# Substitutions in a nanobody against a Rubinisphaera STAS domain-containing protein

Target, a STAS domain-containing protein from Rubinisphaera (possibly one domain of it): MASRFVPMDNISPTKLFDVERRDNITILHLAPHPFTQRYESIHHEYNVVMKQMEDLSPPYLVFDFSDCRYIDSIMVGTIVQLTHRARDLDGNAVLIHVSTQIEDILRSLMMLESRKAIWQAYPSYEEAIKDLPW

Starting binder, a 122-residue nanobody: QVQLVESGGGLVQPGGSLRLSCAASGFTISSALMGWYRQAPGKQRELVARFLGDGEIYYADSVKGRFTISGDNAKNTVYLQMNSLKPEDTAVYYCNAITFDRERGYLIELYWGQGTQVTVSS

The predicted pose of the binder on its target:
């Protein structure tokens, strides 16, 4: 009885991304994933973003970490694949609102602020769009 | 519980050598990305050497050719061999681990040791 009311919002997210479009820019708002690695919908969410990029040339992606408290290897792998695809279509991708903790992880993986960096990170969307096309 | 314990620091003359050790417990070093950082007084912590996966290793330009990172899976220990030491290598050296724990939901975590002092001075 009581266990059915335990809050599970932080453990069982329904989506990896909330997708928002602003002209030719696609903003992917990352969900928090503190205890769940529920991956049944990841192929679907990946394909949704891929379909939205089909009509853009070049596609520009913004990964928004505002609500993201944790990262895992599947999430990182997914955003790396989307970044590579955007670049294959002559676009690019950047990160915004990366927390200090996540920034330290990505920097330690050599994904930020190195010669092997995959992304530039900006404090906000407004700062990021000043540097288009990245 | 994850623990990283550095040893092997000390005082050495310029041109000398030291080997730092980092004994890991609570995880297997072969399933993590191990690295060494250093922090000199008044400076930011900087990456010195790191396993990147797929057999690649990163070295900072300031240490390339002089320092070598290596691991011993049987001892669950990572080493930093430091040769041709210079006064600018004086710092606290920290072992670092990036873990990818499948049993903890594939979370990526950073762990730090307590550090070991290296002083290069005549």
């Amino acid at each position: 009885m009581a266990s059915r009311f335990v809050p599970m919002d932080n453990i069982s997210p329904t989506k990896l991304f909330d997708v928002e479009r602003r002209d030719n820019i696609t903003i992917l708002h990352l969900a928090p994933h503190p205890f769940t690695q529920r991956y049944e919908s990841i192929h679907h969410e990946y394909n949704v973003v891929m379909k939205q990029m089909e009509d853009l040339s070049p596609p520009y992606l913004v990964f928004d970490f505002s609500d993201c408290r944790y990262i895992d290897s599947i999430m990182v792998g997914t955003i790396v694949q989307l970044t590579h695809r955007a670049r294959d279509l002559d676009g690019n991708a950047v990160l915004i609102h990366v927390s200090t903790q996540i920034e330290d992880i990505l920097r330690s993986l050599m994904m930020l602020e190195s010669r092997k960096a995959i992304w530039q990170a900006y404090p906000s969307y407004e700062e990021a769009i000043k540097d288009l096309p990245w | 519980q994850v623990q990283l314990v550095e040893s092997g620091g000390g005082l050495v003359q310029p041109g000398g050598s030291l080997r730092l050790s980092c004994a890991a417990s609570g995880f297997t070093i072969s399933s993590a990305l191990m690295g060494w950082y250093r922090q000199a007084p008044g400076k930011q912590r900087e990456l010195v050497a790191r396993f990147l996966g797929d057999g690649e290793i990163y070295y900072a330009d300031s240490v390339k050719g002089r320092f070598t990172i290596s691991g011993d899976n049987a001892k669950n220990t990572v080493y930093l061999q430091m040769n041709s030491l210079k006064p600018e290598d004086t710092a606290v050296y920290y072992c670092n681990a990036i873990t990818f724990d499948r049993e903890r939901g594939y979370l990526i975590e950073l762990y730090w040791g307590q550090g070991t002092q290296v002083t290069v001075s005549s």

The site combined target loop residues Tyr70, Ile71, Asp72, Met110 and Arg115 with helical residues Ser73, Asp104, Ile105, Ser108 and Leu109. Numbering is sequential along each chain, not by an antibody scheme.

In the binder's CDR3, Tyr106 and Ile108 formed backbone hydrogen bonds with target Ser73 and Ile71, while Ile98, Leu107, Ile108 and Leu110 supplied packing. Binder Tyr37 and Arg50 hydrogen-bonded to target Ser108, binder Leu47 and Tyr58 lay against target Met110, and binder Asp61 formed a salt bridge with target Arg115.

Effects came from comparing predicted interfaces, so all structures and outcomes were computed, not measured. Each round substituted binder residues in the parent sequence, the best design up to that point.

## Round 1: Leu110Ile

With Leu110Ile, the binder was predicted to bind far worse. In the parent sequence, CDR3 Leu110 rested on target Asp104 and Ile105, whereas the variant could not be placed reliably. Isoleucine is just as large but branches next to the backbone, so shape probably mattered here.

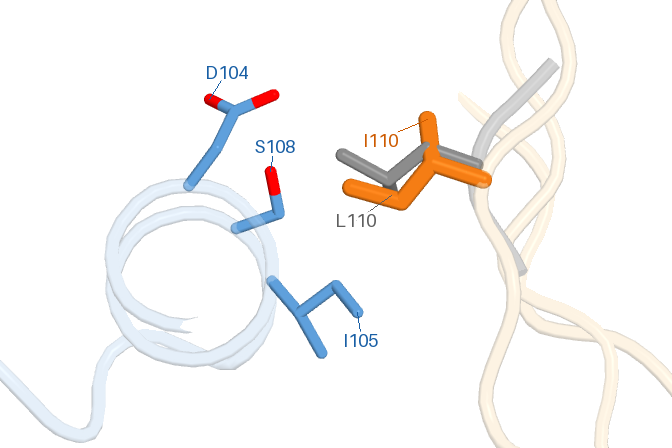
Leu110Ile beside target Asp104, Ile105 and Ser108, with the old side chain gray, the new one orange and target residues blue. In every panel, a dashed line is a polar contact in that particular model; the text follows the consensus of the predictions, so the two can differ.

## Round 2: Arg50Leu and Leu110Gly

Computed against the parent sequence, Arg50Leu with Leu110Gly was strongly negative for binding. No dependable complex emerged. CDR2 Arg50 had packed on target Ser108 and hydrogen-bonded to its backbone, a bond that a leucine side chain cannot make. Glycine removed the side chain that had met target Asp104 and Ile105. Either loss could have been responsible.

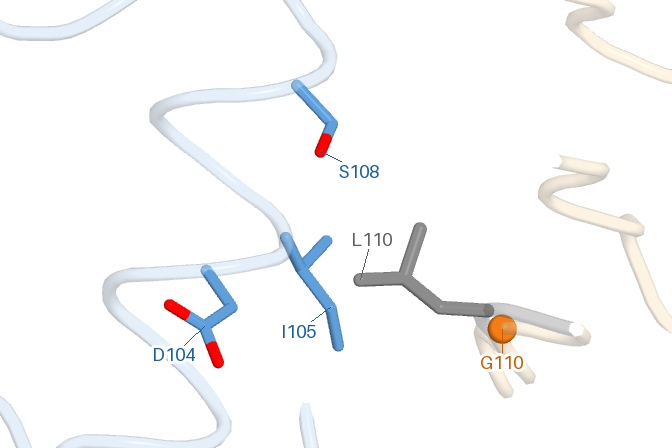
Leu110Gly near target Asp104, Ile105 and Ser108, with the variant laid onto the earlier pose.

## Round 3: Tyr58Asn and Phe100Tyr

In this binder, Tyr58Asn with Phe100Tyr sharply reduced predicted binding. CDR2 Tyr58 had lain against target Met110, while CDR3 Phe100 only grazed target Ser73. The variant's position was uncertain. Small, polar asparagine would cover a methionine less well than an aromatic ring, but the added hydroxyl at position 100 may also have contributed.

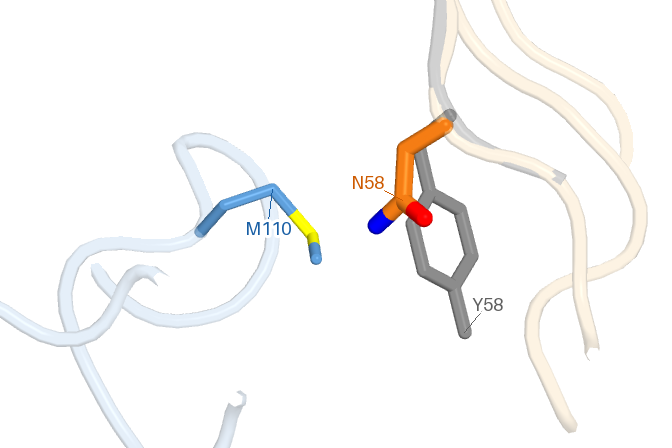
Tyr58Asn near target Met110, with the variant laid onto the earlier pose.

## Round 4: Gly53Ser and Leu107Ile

Gly53Ser with Leu107Ile likely made the nanobody a tighter binder than the parent sequence, according to the prediction. CDR2 position 53 had no stable target contact before or after. In CDR3, Ile107 kept leucine's packing on target Tyr70 and added target Phe35, which binder Arg104 now also reached. Broader coverage of these aromatic rings could explain the gain, although neither substitution was tested alone. Both were carried forward.

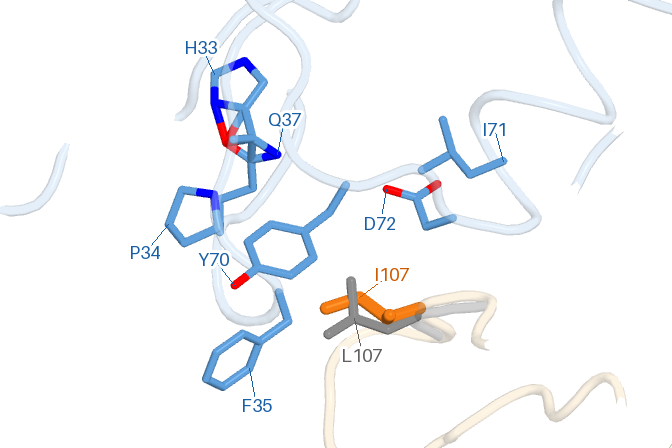
Leu107Ile among target Pro34, Phe35, Tyr70 and Ile71.

## Round 5: Tyr58Arg and Arg104Asn

Our calculations indicated that Tyr58Arg with Arg104Asn strongly disfavored complex formation. Binder Tyr58 had packed on target Met110 and CDR3 Arg104 on target Phe35, but the variant had no trustworthy pose. As in round 3, a polar residue replaced the ring at position 58, while the shorter Asn104 may have lacked arginine's reach. The two effects were not separated.

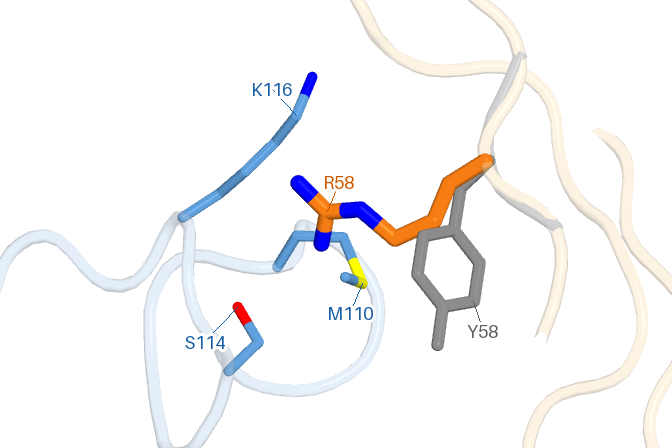
Tyr58Arg near target Met110, Ser114 and Lys116, with the variant laid onto the earlier pose.

## Round 6: Gly105His

For Gly105His, predicted binding was lower. CDR3 Gly105 had brushed target Phe35 and Asp72. Histidine brushed only Asp72, and neighboring binder Arg104 lost its packing on Phe35. Glycine allows backbone angles that other residues resist, so the substitution may have reshaped the loop.

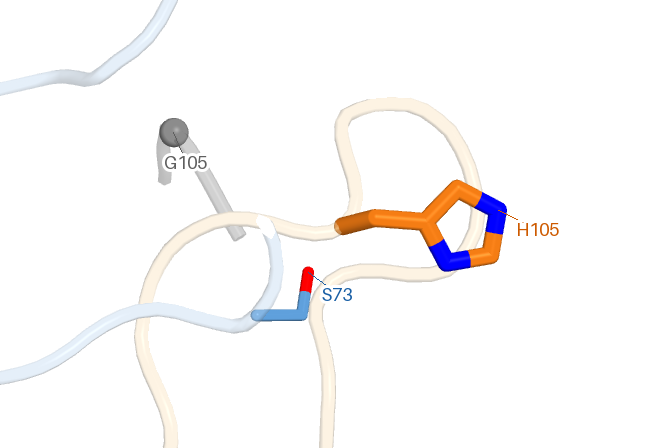
Gly105His near target Ser73, with the old binder laid onto the new pose.

## Round 7: Leu33Ile and Leu110Asn

With Leu33Ile and Leu110Asn, the binder was expected to bind much worse. CDR1 Leu33 had made only glancing contact with target Leu109, whereas binder Leu110 had packed along target Asp104, Ile105 and Ser108. No credible arrangement was found for the variant. Asparagine resembles leucine in outline but is polar, a plausible liability that could not be separated from the change at position 33.

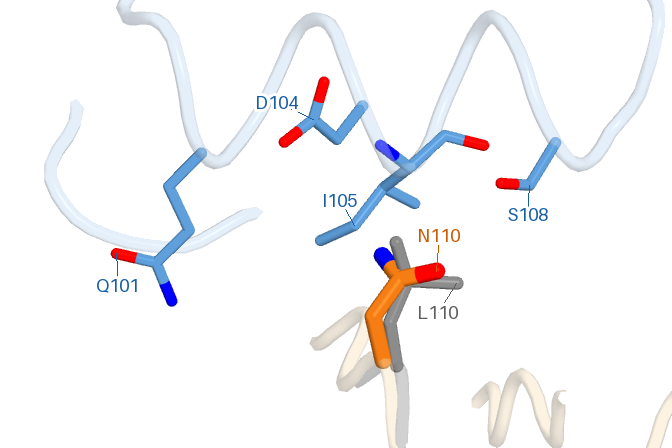
Leu110Asn near target Asp104, Ile105 and Ser108, with the variant laid onto the earlier pose.

## Round 8: Ile98Gln and Ile107Gln

Computed against the parent sequence, Ile98Gln with Ile107Gln was heavily negative for binding. Binder Ile98 had sat on target Ser108 and Leu109, and binder Ile107 on target Phe35 and Tyr70. The variant's placement was unreliable, perhaps because one or both polar amides were poor partners for these largely hydrophobic surfaces.

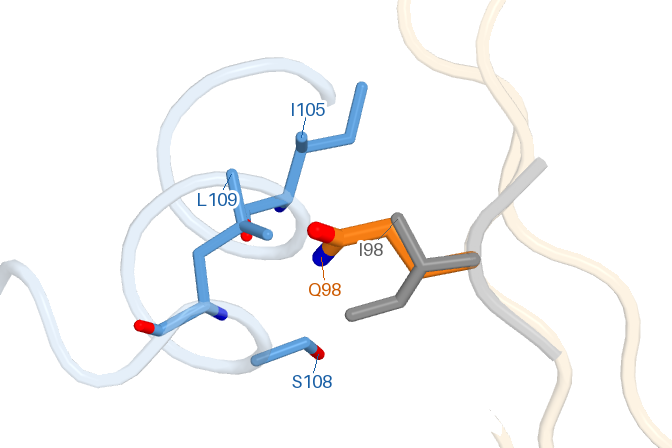
Ile98Gln near target Ile105, Ser108 and Leu109, with the variant laid onto the earlier pose.

## Round 9: Ile98Ser

In this binder, Ile98Ser greatly reduced predicted binding. The isoleucine's packing on target Ser108 and Leu109 gave way to an uncertain complex. This single substitution implicated position 98 directly, suggesting that serine was too small or too polar to cover Leu109.

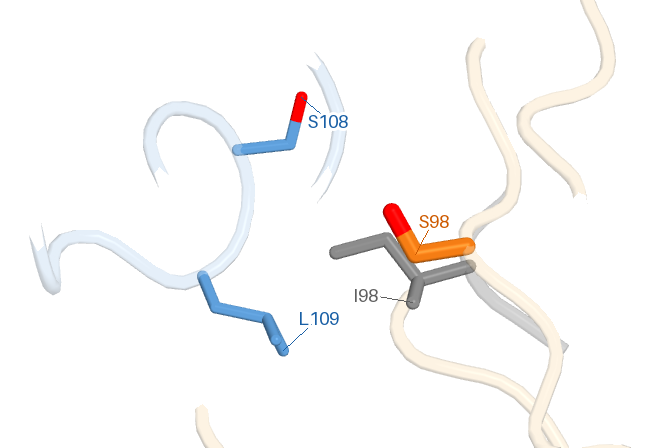
Ile98Ser near target Ser108 and Leu109, with the variant laid onto the earlier pose.

## Round 10: Ile108Leu

Ile108Leu likely gave a tighter binder than the parent sequence, as modelled. Both CDR3 residues made the backbone hydrogen bond to target Ile71 and packed on target Ile71, Asp72, Ser73 and Ile105. Elsewhere, binder Leu52 gained contact with target Met110, while binder Leu110 lost target Ile105. The unchanged local contacts did not explain the gain, though moving the branch outward may have let the binder settle differently. Leu108 was carried forward.

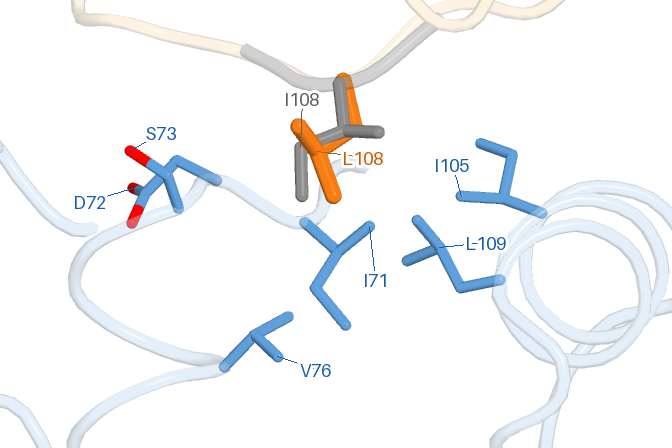
Ile108Leu among target Ile71, Asp72, Ser73, Val76 and Ile105.

## Round 11: Ile107Gly

Our calculations indicated that Ile107Gly strongly disfavored complex formation. Binder Ile107 had leaned on target Tyr70, and the variant could not be positioned with confidence. Glycine probably both removed that packing and loosened the backbone between binder Tyr106 and Leu108, which had hydrogen-bonded to the target.

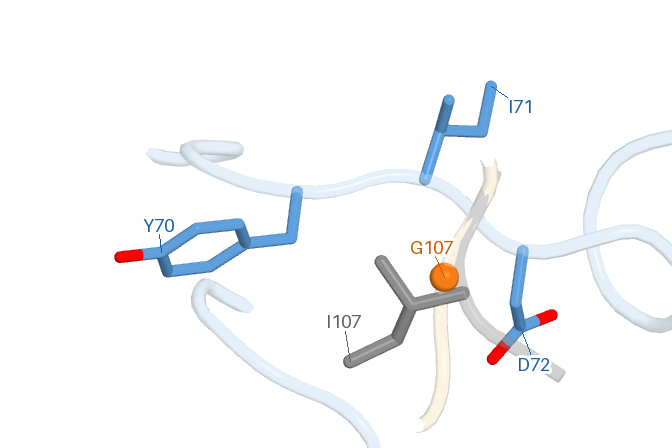
Ile107Gly beside target Tyr70, Ile71 and Asp72.

## Round 12: Leu110Ile

For Leu110Ile in the updated parent sequence, predicted binding was far lower. Binder Leu110 now packed only on target Asp104, yet replacing it again left no reliable pose. That contact alone hardly explained so large an effect, and leucine may also have supported the CDR3 conformation.

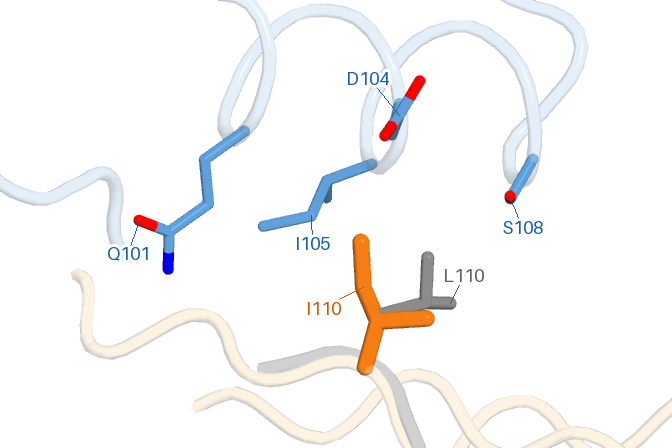
Leu110Ile near target Asp104, Ile105 and Ser108, with the variant laid onto the earlier pose.

## Round 13: Gly105Ser and Leu108Trp

With Gly105Ser and Leu108Trp, the binder was predicted to bind far worse. The backbone of binder Gly105 had hydrogen-bonded to target Thr36, and binder Leu108 had nestled between target Ile105 and the Ile71 to Ser73 stretch. The variant had no convincing pose. Tryptophan may have been too bulky, serine may have strained the loop, or both.

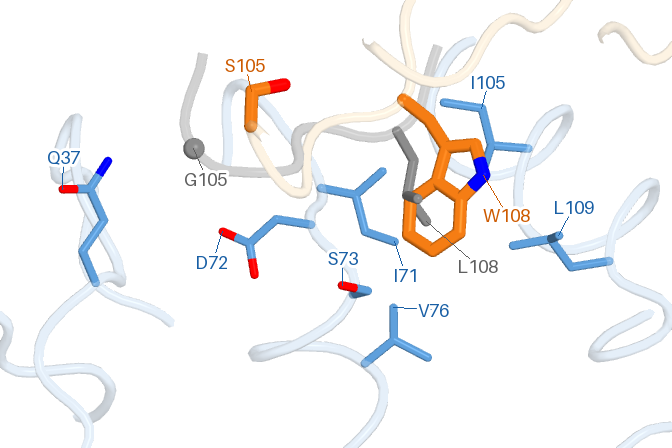
Leu108Trp with Gly105Ser, near target Ile71, Asp72, Ser73 and Ile105.

## Round 14: Tyr59Arg and Ile98Val

Computed against the parent sequence, Tyr59Arg with Ile98Val was positive for binding. CDR2 position 59 made no lasting target contact as either residue. Binder Val98 retained target Leu109 but gave up target Ser108, and binder Leu33 now packed on Leu109 too. Unlike serine or glutamine, valine stays hydrophobic, and its smaller size may have let Leu33 approach. Neither substitution could be credited alone, and both were carried forward.

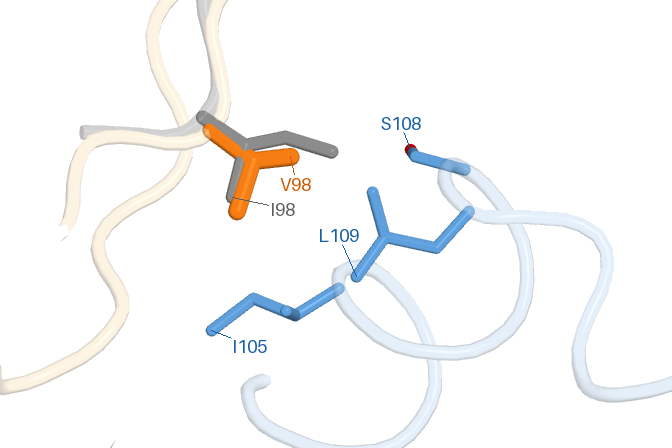
Ile98Val beside target Ile105, Ser108 and Leu109.

## Round 15: Gly105His and Leu108Ile

In this binder, Gly105His with Leu108Ile sharply reduced predicted binding. Binder Gly105 had skimmed target Thr36 and Asp72, while binder Leu108 had bonded to the backbone of target Ile71 and packed against Ile71 to Ser73 and Ile105. The variant's placement was doubtful. Both substitutions ran against earlier single comparisons, in rounds 6 and 10, so both may have contributed.

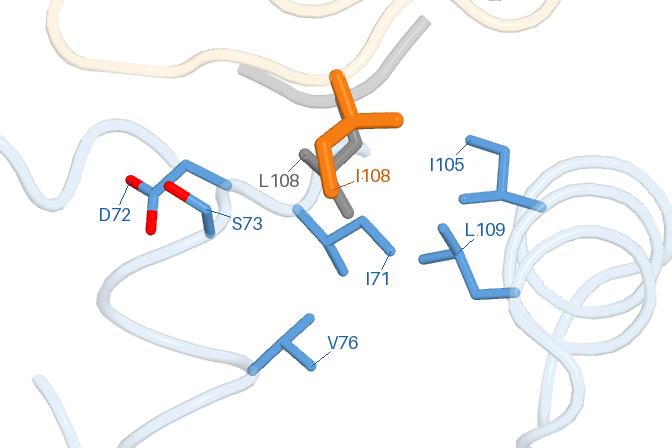
Leu108Ile among target Ile71, Asp72, Ser73 and Ile105.

## Round 16: Leu52Ile and Leu110Phe

Leu52Ile with Leu110Phe likely made a much looser binder than the parent sequence, by prediction. CDR2 Leu52 had packed on target Met110 and Lys116, and binder Leu110 on target Asp104. No well-defined complex resulted. Both replacements were hydrophobic, which suggested a mismatch in branching or bulk at one or both positions.

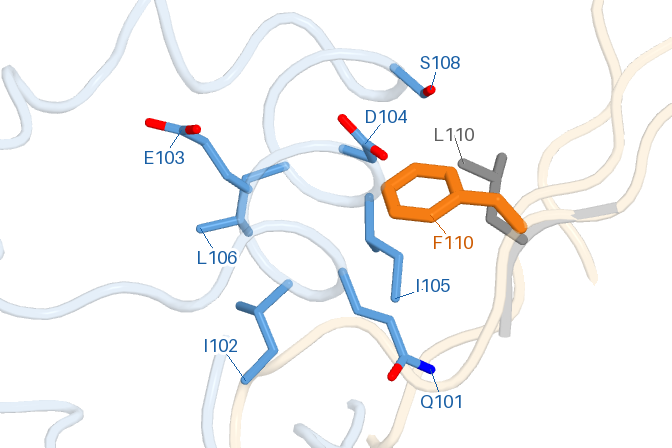
Leu110Phe near target Asp104, Ile105 and Ser108, with the variant laid onto the earlier pose.

## The final design

The best design came from round 14 and carried Gly53Ser, Tyr59Arg, Ile98Val, Leu107Ile and Ile108Leu. It was predicted to bind far better than the starting binder, with a confidently modelled interface.

Final sequence: QVQLVESGGGLVQPGGSLRLSCAASGFTISSALMGWYRQAPGKQRELVARFLSDGEIYRADSVKGRFTISGDNAKNTVYLQMNSLKPEDTAVYYCNAVTFDRERGYILELYWGQGTQVTVSS

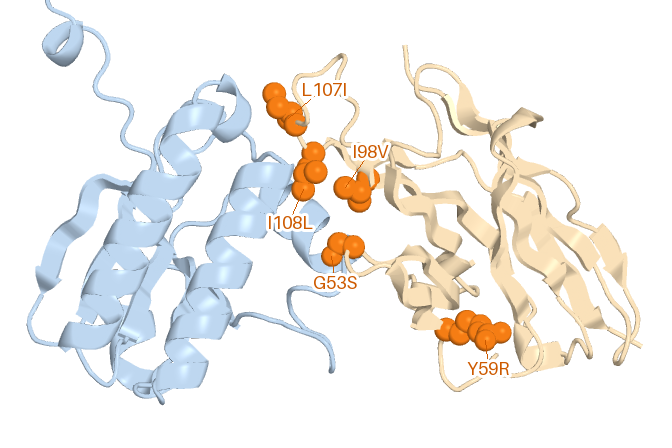
The whole final complex, with the target pale blue, the binder pale orange and side chains that differ from the start as orange spheres.

## What this target wants from a binder

The predictions favored a CDR3 held by backbone hydrogen bonds to target Ile71 and Ser73 and lined with closely fitting aliphatic side chains. In the binder, that meant valine or isoleucine at 98 against target Leu109, isoleucine at 107 against target Tyr70, leucine at 108 between target Ile71 and Ile105, and leucine at 110 against target Asp104. Glycine was preferred at binder position 105.

Outside CDR3, the favored design covered target Met110 with binder Leu47, Leu52 and Tyr58, and target Leu109 with binder Leu33. Binder Tyr37 and Arg50 hydrogen-bonded to the backbone of target Ser108, and binder Asp61 paired with target Arg115, although binder Lys64 left a like charge nearby. None of these positions was varied alone.

The predictions argued against polar or very small residues at the packing positions and against replacing binder Gly105. Large aromatics at binder positions 108 and 110 also fared badly, though only in paired substitutions. Even leucine and isoleucine were not interchangeable, with single substitutions favoring leucine at both 108 and 110.